The starting design is a 63-residue minibinder built from β-strands and loops, and modelling cannot place it with any certainty on its target, a cupin type-2 domain-containing protein from Alphaproteobacteria. All structures and binding effects here are computational estimates that experiments would have to confirm.

Target: MTKHSTGYVHHKAKNAIWEQGFREYFEYRDLELGNATNGGHYAQVIRAKKAFTGGTGHHAHNVPFHWTYILKGWIEFDFKGVGVTKLEAGDCQYMPEGCHHELMACSDDLEMIEMYSPGEIGDIKIPDWRK

Starting design: MKFITKSIDTIDKKGRPVRITFLIDEKGRIVRAKYTYIDPDIGIEYFYRIDKDGNKQPAREPV

Folding the sequences together gives this model.
Amino acid sequence: MTKHSTGYVHHKAKNAIWEQGFREYFEYRDLELGNATNGGHYAQVIRAKKAFTGGTGHHAHNVPFHWTYILKGWIEFDFKGVGVTKLEAGDCQYMPEGCHHELMACSDDLEMIEMYSPGEIGDIKIPDWRK
Amino acid sequence: MKFITKSIDTIDKKGRPVRITFLIDEKGRIVRAKYTYIDPDIGIEYFYRIDKDGNKQPAREPV
């Protein structure tokens, strides 16, 4: 991890730090974008520790830009007004602000990049739209 | 590996009511926190990493 006087940052994969999330099946690797941009943007890699099924609760994000890219494995979401969507390695998706969704399942080898702007994101809890 | 959670209800630095839920490792160290703000209309949650000095650092948990 190196931050130069120019503000340039090279985050090296060999220096990755993986941290346990609140979701027991996910670990998170900060990519230093939040610090590099003084909170303007955020990026992380998410990897699965095990496969997951059973849903995570309905929510939406409070940022205008939210983007993910699947590096390995697959992940399923249910989007209000779209339905269940399976993303596989090489796929990406954009979620607009207020996009109602639920994470439904993932493979045990899932890895993905998640980015959003601004660099502080909140989860808005919402009622199950399928009721 | 085992992690546990514990929550407290408190007031943040700006006087807003908040539930703070801590993720605690096997050695009793707090490694993450989420701040759940009770809005009369909509609840909102923010996630933070807790560094070795005990300070909140950006560590977001979406999808």

Each round changes the template, the best binder so far, and is judged against it.

Round 1 makes L23->F/Y46->G, in the binder's second and fourth strands, where neither original residue has a known partner. The pair seems to diminish predicted affinity, and the binder still has no settled position. Glycine favours strands much less than tyrosine does, which may contribute, but the two changes cannot be separated.

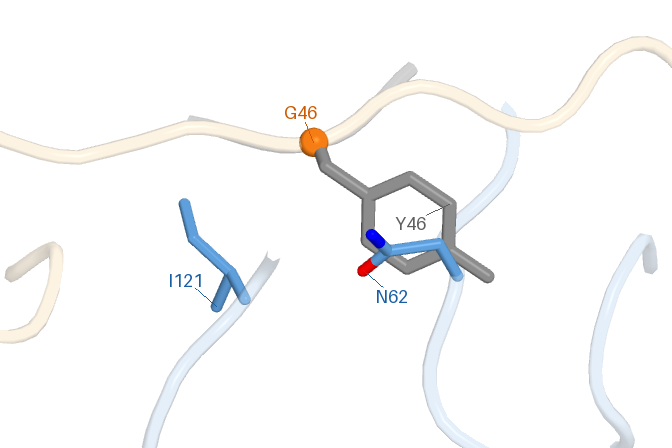
Y46->G near target N62 and I121, with the old binder laid onto the new pose, the old side chain in gray, the new one in orange and target residues in blue. Dashes in these pictures mark polar contacts in a single prediction; the text goes by what most predictions agree on, which may be fewer bonds.

Round 2 combines L23->Q/E45->V in the strands with R60->E/V63->A in the C-terminal tail, all at positions without established contacts. In silico, the variant's affinity declines relative to the template. It reverses a charge, removes another and trims the terminal side chain, but with no dependable pose the cause stays open.

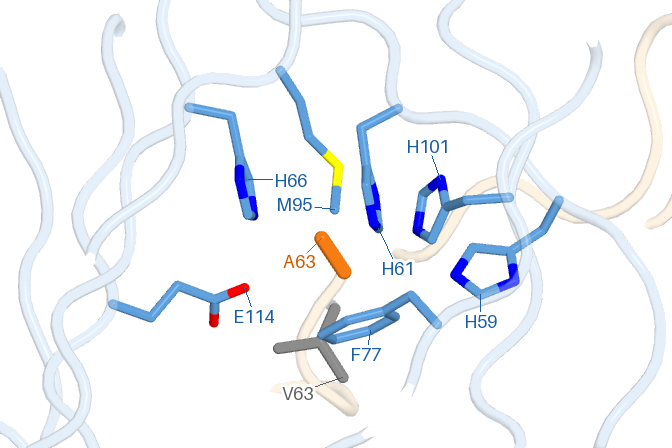
V63->A among target H59, H61, F77 and H101.

Round 3 tries T21->M, replacing a small polar residue of unknown role in the second strand. With this change, the binder is expected to bind the target about as strongly as before. The longer, greasier side chain does not settle its placement, and T21 stays.

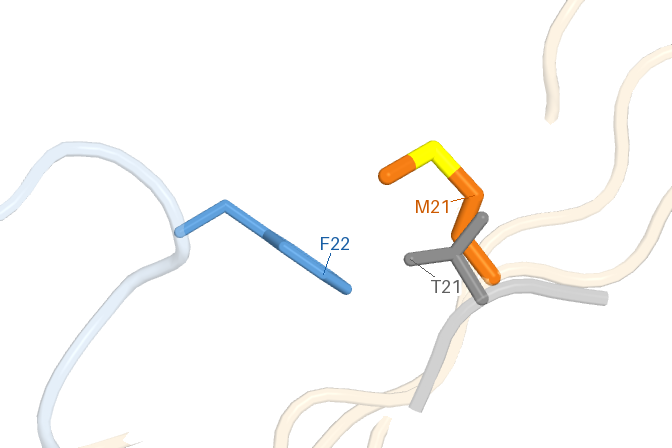
T21->M beside target F22.

Round 4 makes V63->I at the binder's last residue, whose partners are undefined. Put simply, the model has it sticking to the target much as before. Both side chains are branched and hydrophobic, so a small effect is plausible. The pose remains uncertain, and valine is kept.

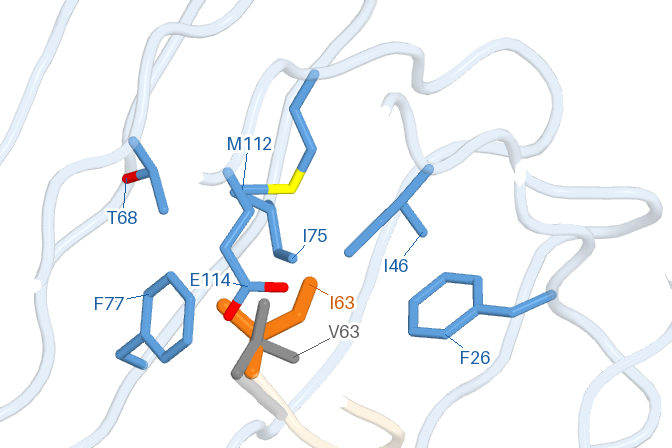
V63->I surrounded by target F26, I46, F77 and M112.

Round 5 pairs R32->V in the third strand with E61->M in the tail, replacing charged residues of unknown contacts with hydrophobic ones. Under this variant, predicted interaction with the target is essentially unaffected, and the template stands. Because neither design docks reliably, this says little about what those charges could do in a defined complex.

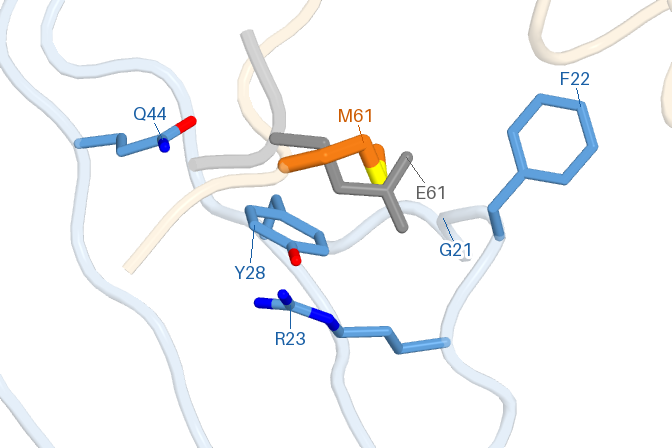
E61->M near target F22, R23 and Y28.

Round 6 brings F47->L/R49->K in the fourth strand and E61->A/P62->E in the tail, none with an assigned partner. Together they seem to lower computed affinity. No trustworthy arrangement emerges to show whether the lost aromatic ring, the altered charges or the freer backbone matters.

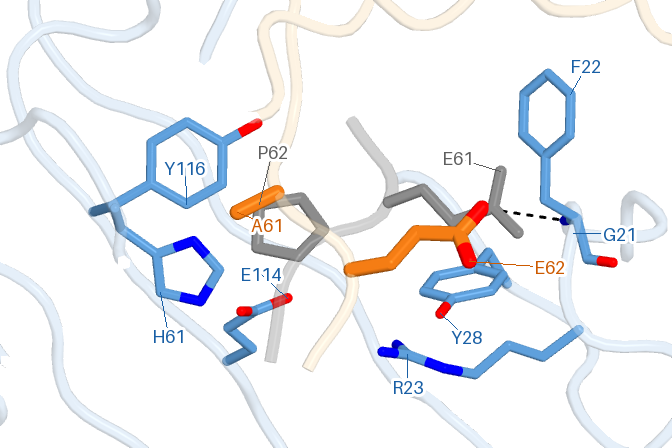
P62->E/E61->A with target R23, Y28, H61 and E114.

Round 7 tests Y48->R, exchanging a fourth-strand aromatic with no known contact for a positive charge. In silico, affinity is roughly on par with the template. The binder's position is still unresolved, and the change is not carried forward.

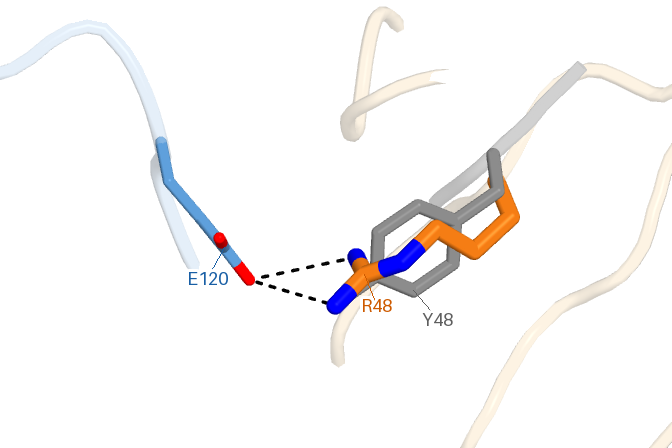
Y48->R near target E120.

Round 8 makes I44->P/Y46->N, both in the fourth strand and neither with defined partners. Changed this way, the binder is predicted to bind less strongly. There is no reliable complex to inspect, but proline lacks the backbone NH used in strand pairing and asparagine also favours strands poorly, so the sheet may suffer.

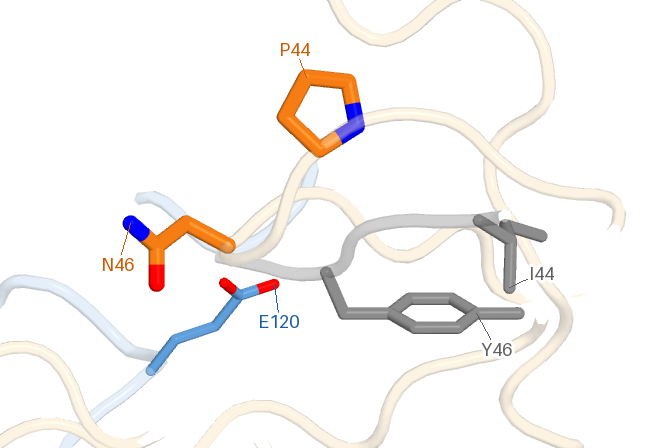
I44->P/Y46->N near target E120, with the old binder laid onto the new pose.

Round 9 applies K34->P to a third-strand lysine whose contacts are unknown. In short, the modelled binder sticks less tightly, and it remains unplaced. Proline probably distorts the strand, though no contacts are available to support this.

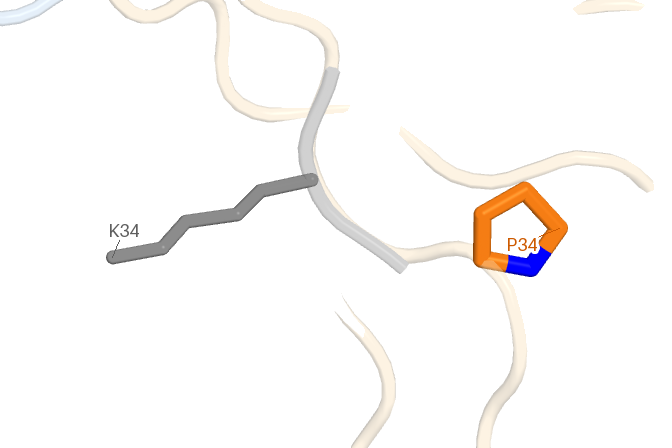
K34->P, with the old binder laid onto the new pose and no target residue close enough to draw.

Round 10 makes R60->H, at a tail arginine with no established partner. Under this variant, interaction with the target is predicted to be favoured, and it becomes the template.

A well-defined complex now appears. The binder's H60 lies against target H61, E114, Y116 and I121 and hydrogen-bonds to target E114 and D123, while its backbone bonds to target Q44. A compact ring that can both donate and accept hydrogen bonds probably fits this polar site better than a long arginine. The acidic neighbours might also disfavour the glutamate of round 2, although that came with other changes.

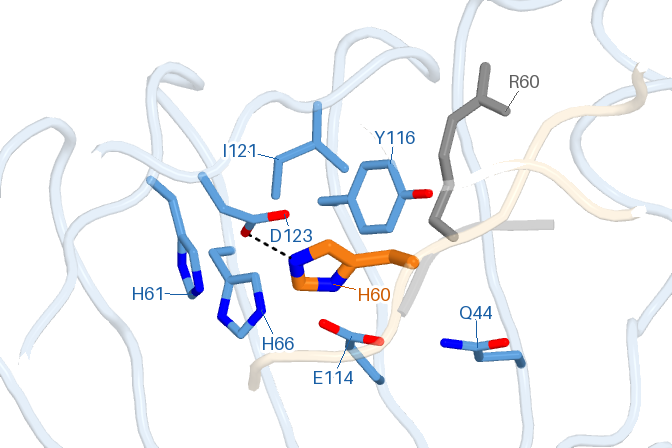
R60->H among target Q44, H61, E114, Y116 and D123.

Round 11 combines T21->R/I44->L/E45->M/F47->A. In the template, T21 and F47 both rest on target F22, and I44 lies against target G122 and I124. Binder E45 pairs backbone to backbone with target D123 and touches target K125. The set seems to diminish predicted affinity sharply, and the defined pose is lost. It disturbs both the packing around target F22 and the strand that pairs with the target, either of which could account for the drop.

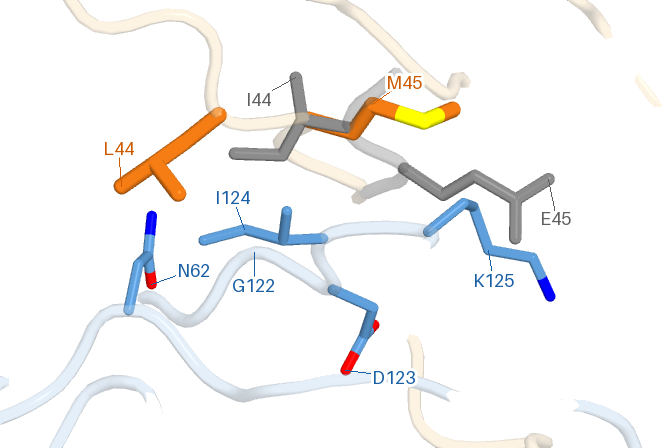
I44->L/E45->M along target G122, D123, I124 and K125, with the variant laid onto the template's pose.

Round 12 makes K34->W/V63->K. Binder K34 touches target F22, while V63 nestles against target F77, M112 and E114, its backbone hydrogen-bonded to target H61 and H101. In silico, affinity falls far below the template's, and the binder can no longer be placed reliably. A lysine plausibly fits badly in the valine's largely hydrophobic niche, but the bulky tryptophan could also crowd target F22.

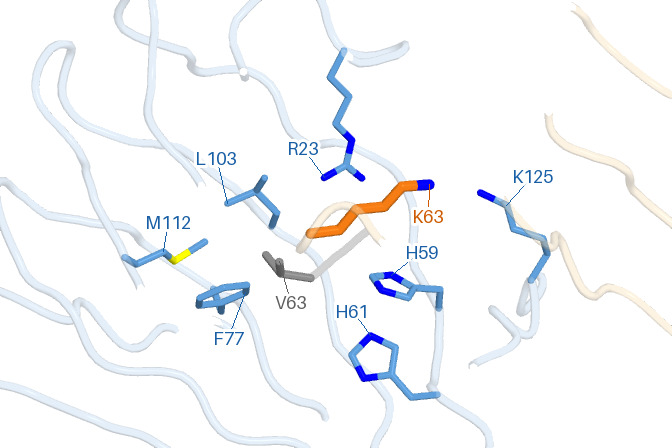
V63->K among target H59, H61, F77 and M112, with the variant laid onto the template's pose.

Round 13 tries F3->M/R49->Q. Near the binder's N-terminus, F3 leans on target Q20, and in the fourth strand R49 meets target D30. With these changes, the binder is expected to bind less strongly. Its placement becomes uncertain again. Removing a positive charge beside an aspartate is a reasonable suspect, though the loss of the phenyl ring may count too.

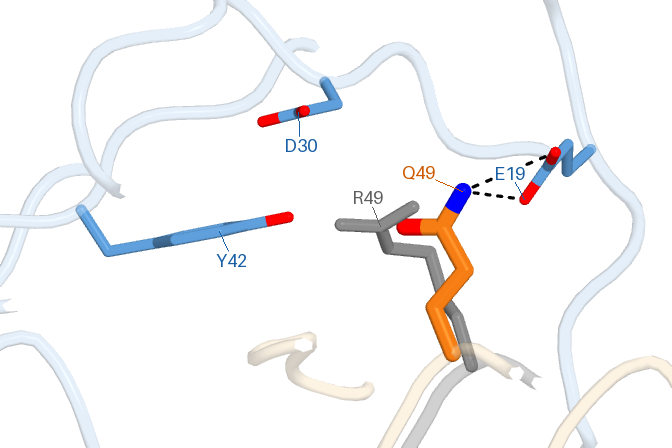
R49->Q near target E19, D30 and Y42.

Round 14 makes R32->K/I44->M. Binder R32 forms a salt bridge with target E19 and lies across target G21, F22 and Y28, while I44 sits on target G122 and I124. Put simply, the pair loosens the predicted hold on the target.

The pose survives, but K32 gives up the salt bridge, hydrogen-bonding to the backbone of target Q20 and still touching target F22. M44 keeps the isoleucine's partners and adds target N62 and D123, and H60 gains contact with target Y42. However, binder E45 comes close to the like-charged target D123, and binder R49 leaves target D30. Poorer charge pairing may outweigh the added packing.

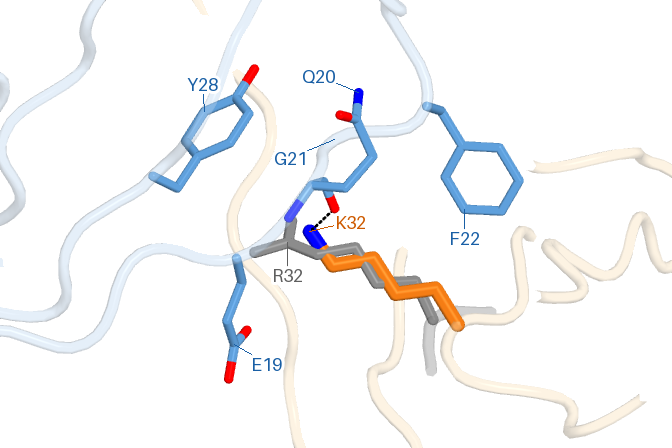
R32->K beside target E19, Q20, F22 and Y28.

Round 15 makes P58->N/A59->V, where the fifth strand runs into the tail. P58 rests on target Y42 and hydrogen-bonds to it through the backbone, while A59 only grazes target Y42, Y116 and I121. Under this variant, modelled interaction with the target is favoured, and both changes join the template.

N58 contacts target E120 and hydrogen-bonds to the backbone of target I121, and V59 takes over the packing on target Y42. The tail shifts as well: the H60 backbone bonds to target Y116, and P62 leaves target H59 for target Y28 and I46. An added polar anchor and a fuller hydrophobic side chain probably suit this stretch, although their separate contributions are unknown.

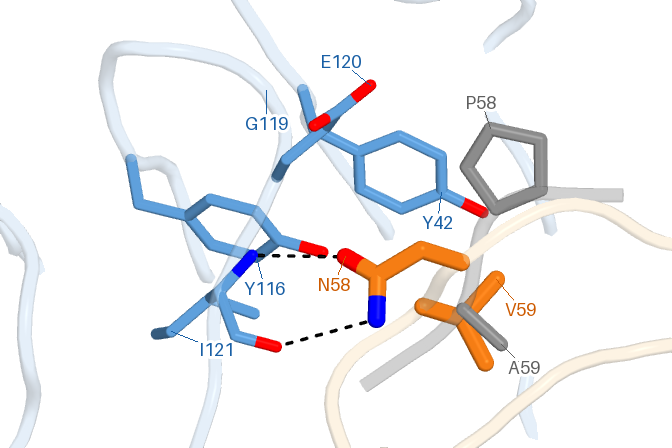
P58->N/A59->V with target Y42, Y116, E120 and I121.

Round 16 combines K34->R/G43->L/F47->Y/P62->A. Binder K34 and F47 both touch target F22, and G43 pairs its backbone with that of target K125. P62 lies on target Y28 and I46, with a backbone hydrogen bond to target R23. The combination seems to enhance predicted affinity and becomes the template.

R34 and Y47 stay on target F22, and L43 keeps the backbone pairing while adding side-chain packing on target K125. A62 moves against target H59 and D123, its backbone bonding to target H59 and H61. Binder V63 returns to target F77 and M112, which it was not touching after round 15, and the E61 backbone bonds to target Y28. Removing proline may let the tail seat better, and leucine may steady the strand, but no single change can take the credit.

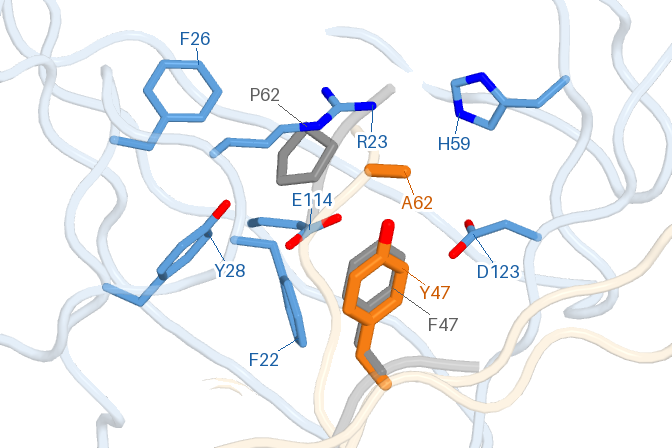
P62->A/F47->Y with target F22, Y28, H59 and D123.

The best design overall is this last template, carrying K34->R/G43->L/F47->Y/P58->N/A59->V/R60->H/P62->A. It is predicted to bind far better than the start, through a confidently modelled interface.

Final design: MKFITKSIDTIDKKGRPVRITFLIDEKGRIVRARYTYIDPDILIEYYYRIDKDGNKQNVHEAV

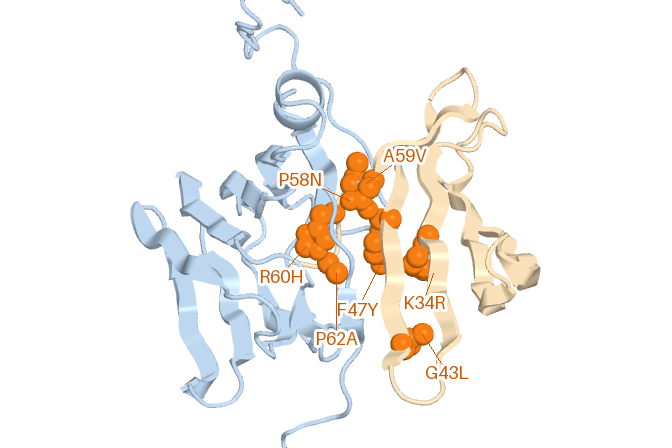
The final complex, with the target in pale blue, the binder in pale orange and side chains that differ from the start as orange spheres.

For this target, the predictions favour a binder whose tail carries histidine at position 60, hydrogen-bonded to target E114 and D123. This is the only improvement traced to a single change. Around it they favour a hydrogen-bonding side chain at 58 for the backbone of target I121, a modest hydrophobe at 59 for target Y42, and a small residue at 62 whose backbone can reach target H59 and H61. A branched hydrophobe at 63 suits target F77 and M112.

Beyond the tail, the models favour an intact fourth strand, with binder positions 43 and 45 pairing with the backbones of target K125 and D123, and I44 covering target I124. In the final model, binder E45 also forms a salt bridge with target K125, and Y46 hydrogen-bonds to target N62. Target F22 is cradled by binder T5, T21, L23, R34, E61 and an aromatic at 47. Arginines suit the acidic patch, with binder R32 meeting target E19 and R49 bridging to both target E19 and D30.

The predictions argue against proline or glycine substitutions within the strands, lysine at 63, tryptophan at 34, loss of the ring at 47, and replacing arginine at 32 or 49 in the docked design. Apart from proline at 34, these cautions come from combined changes and remain inferences.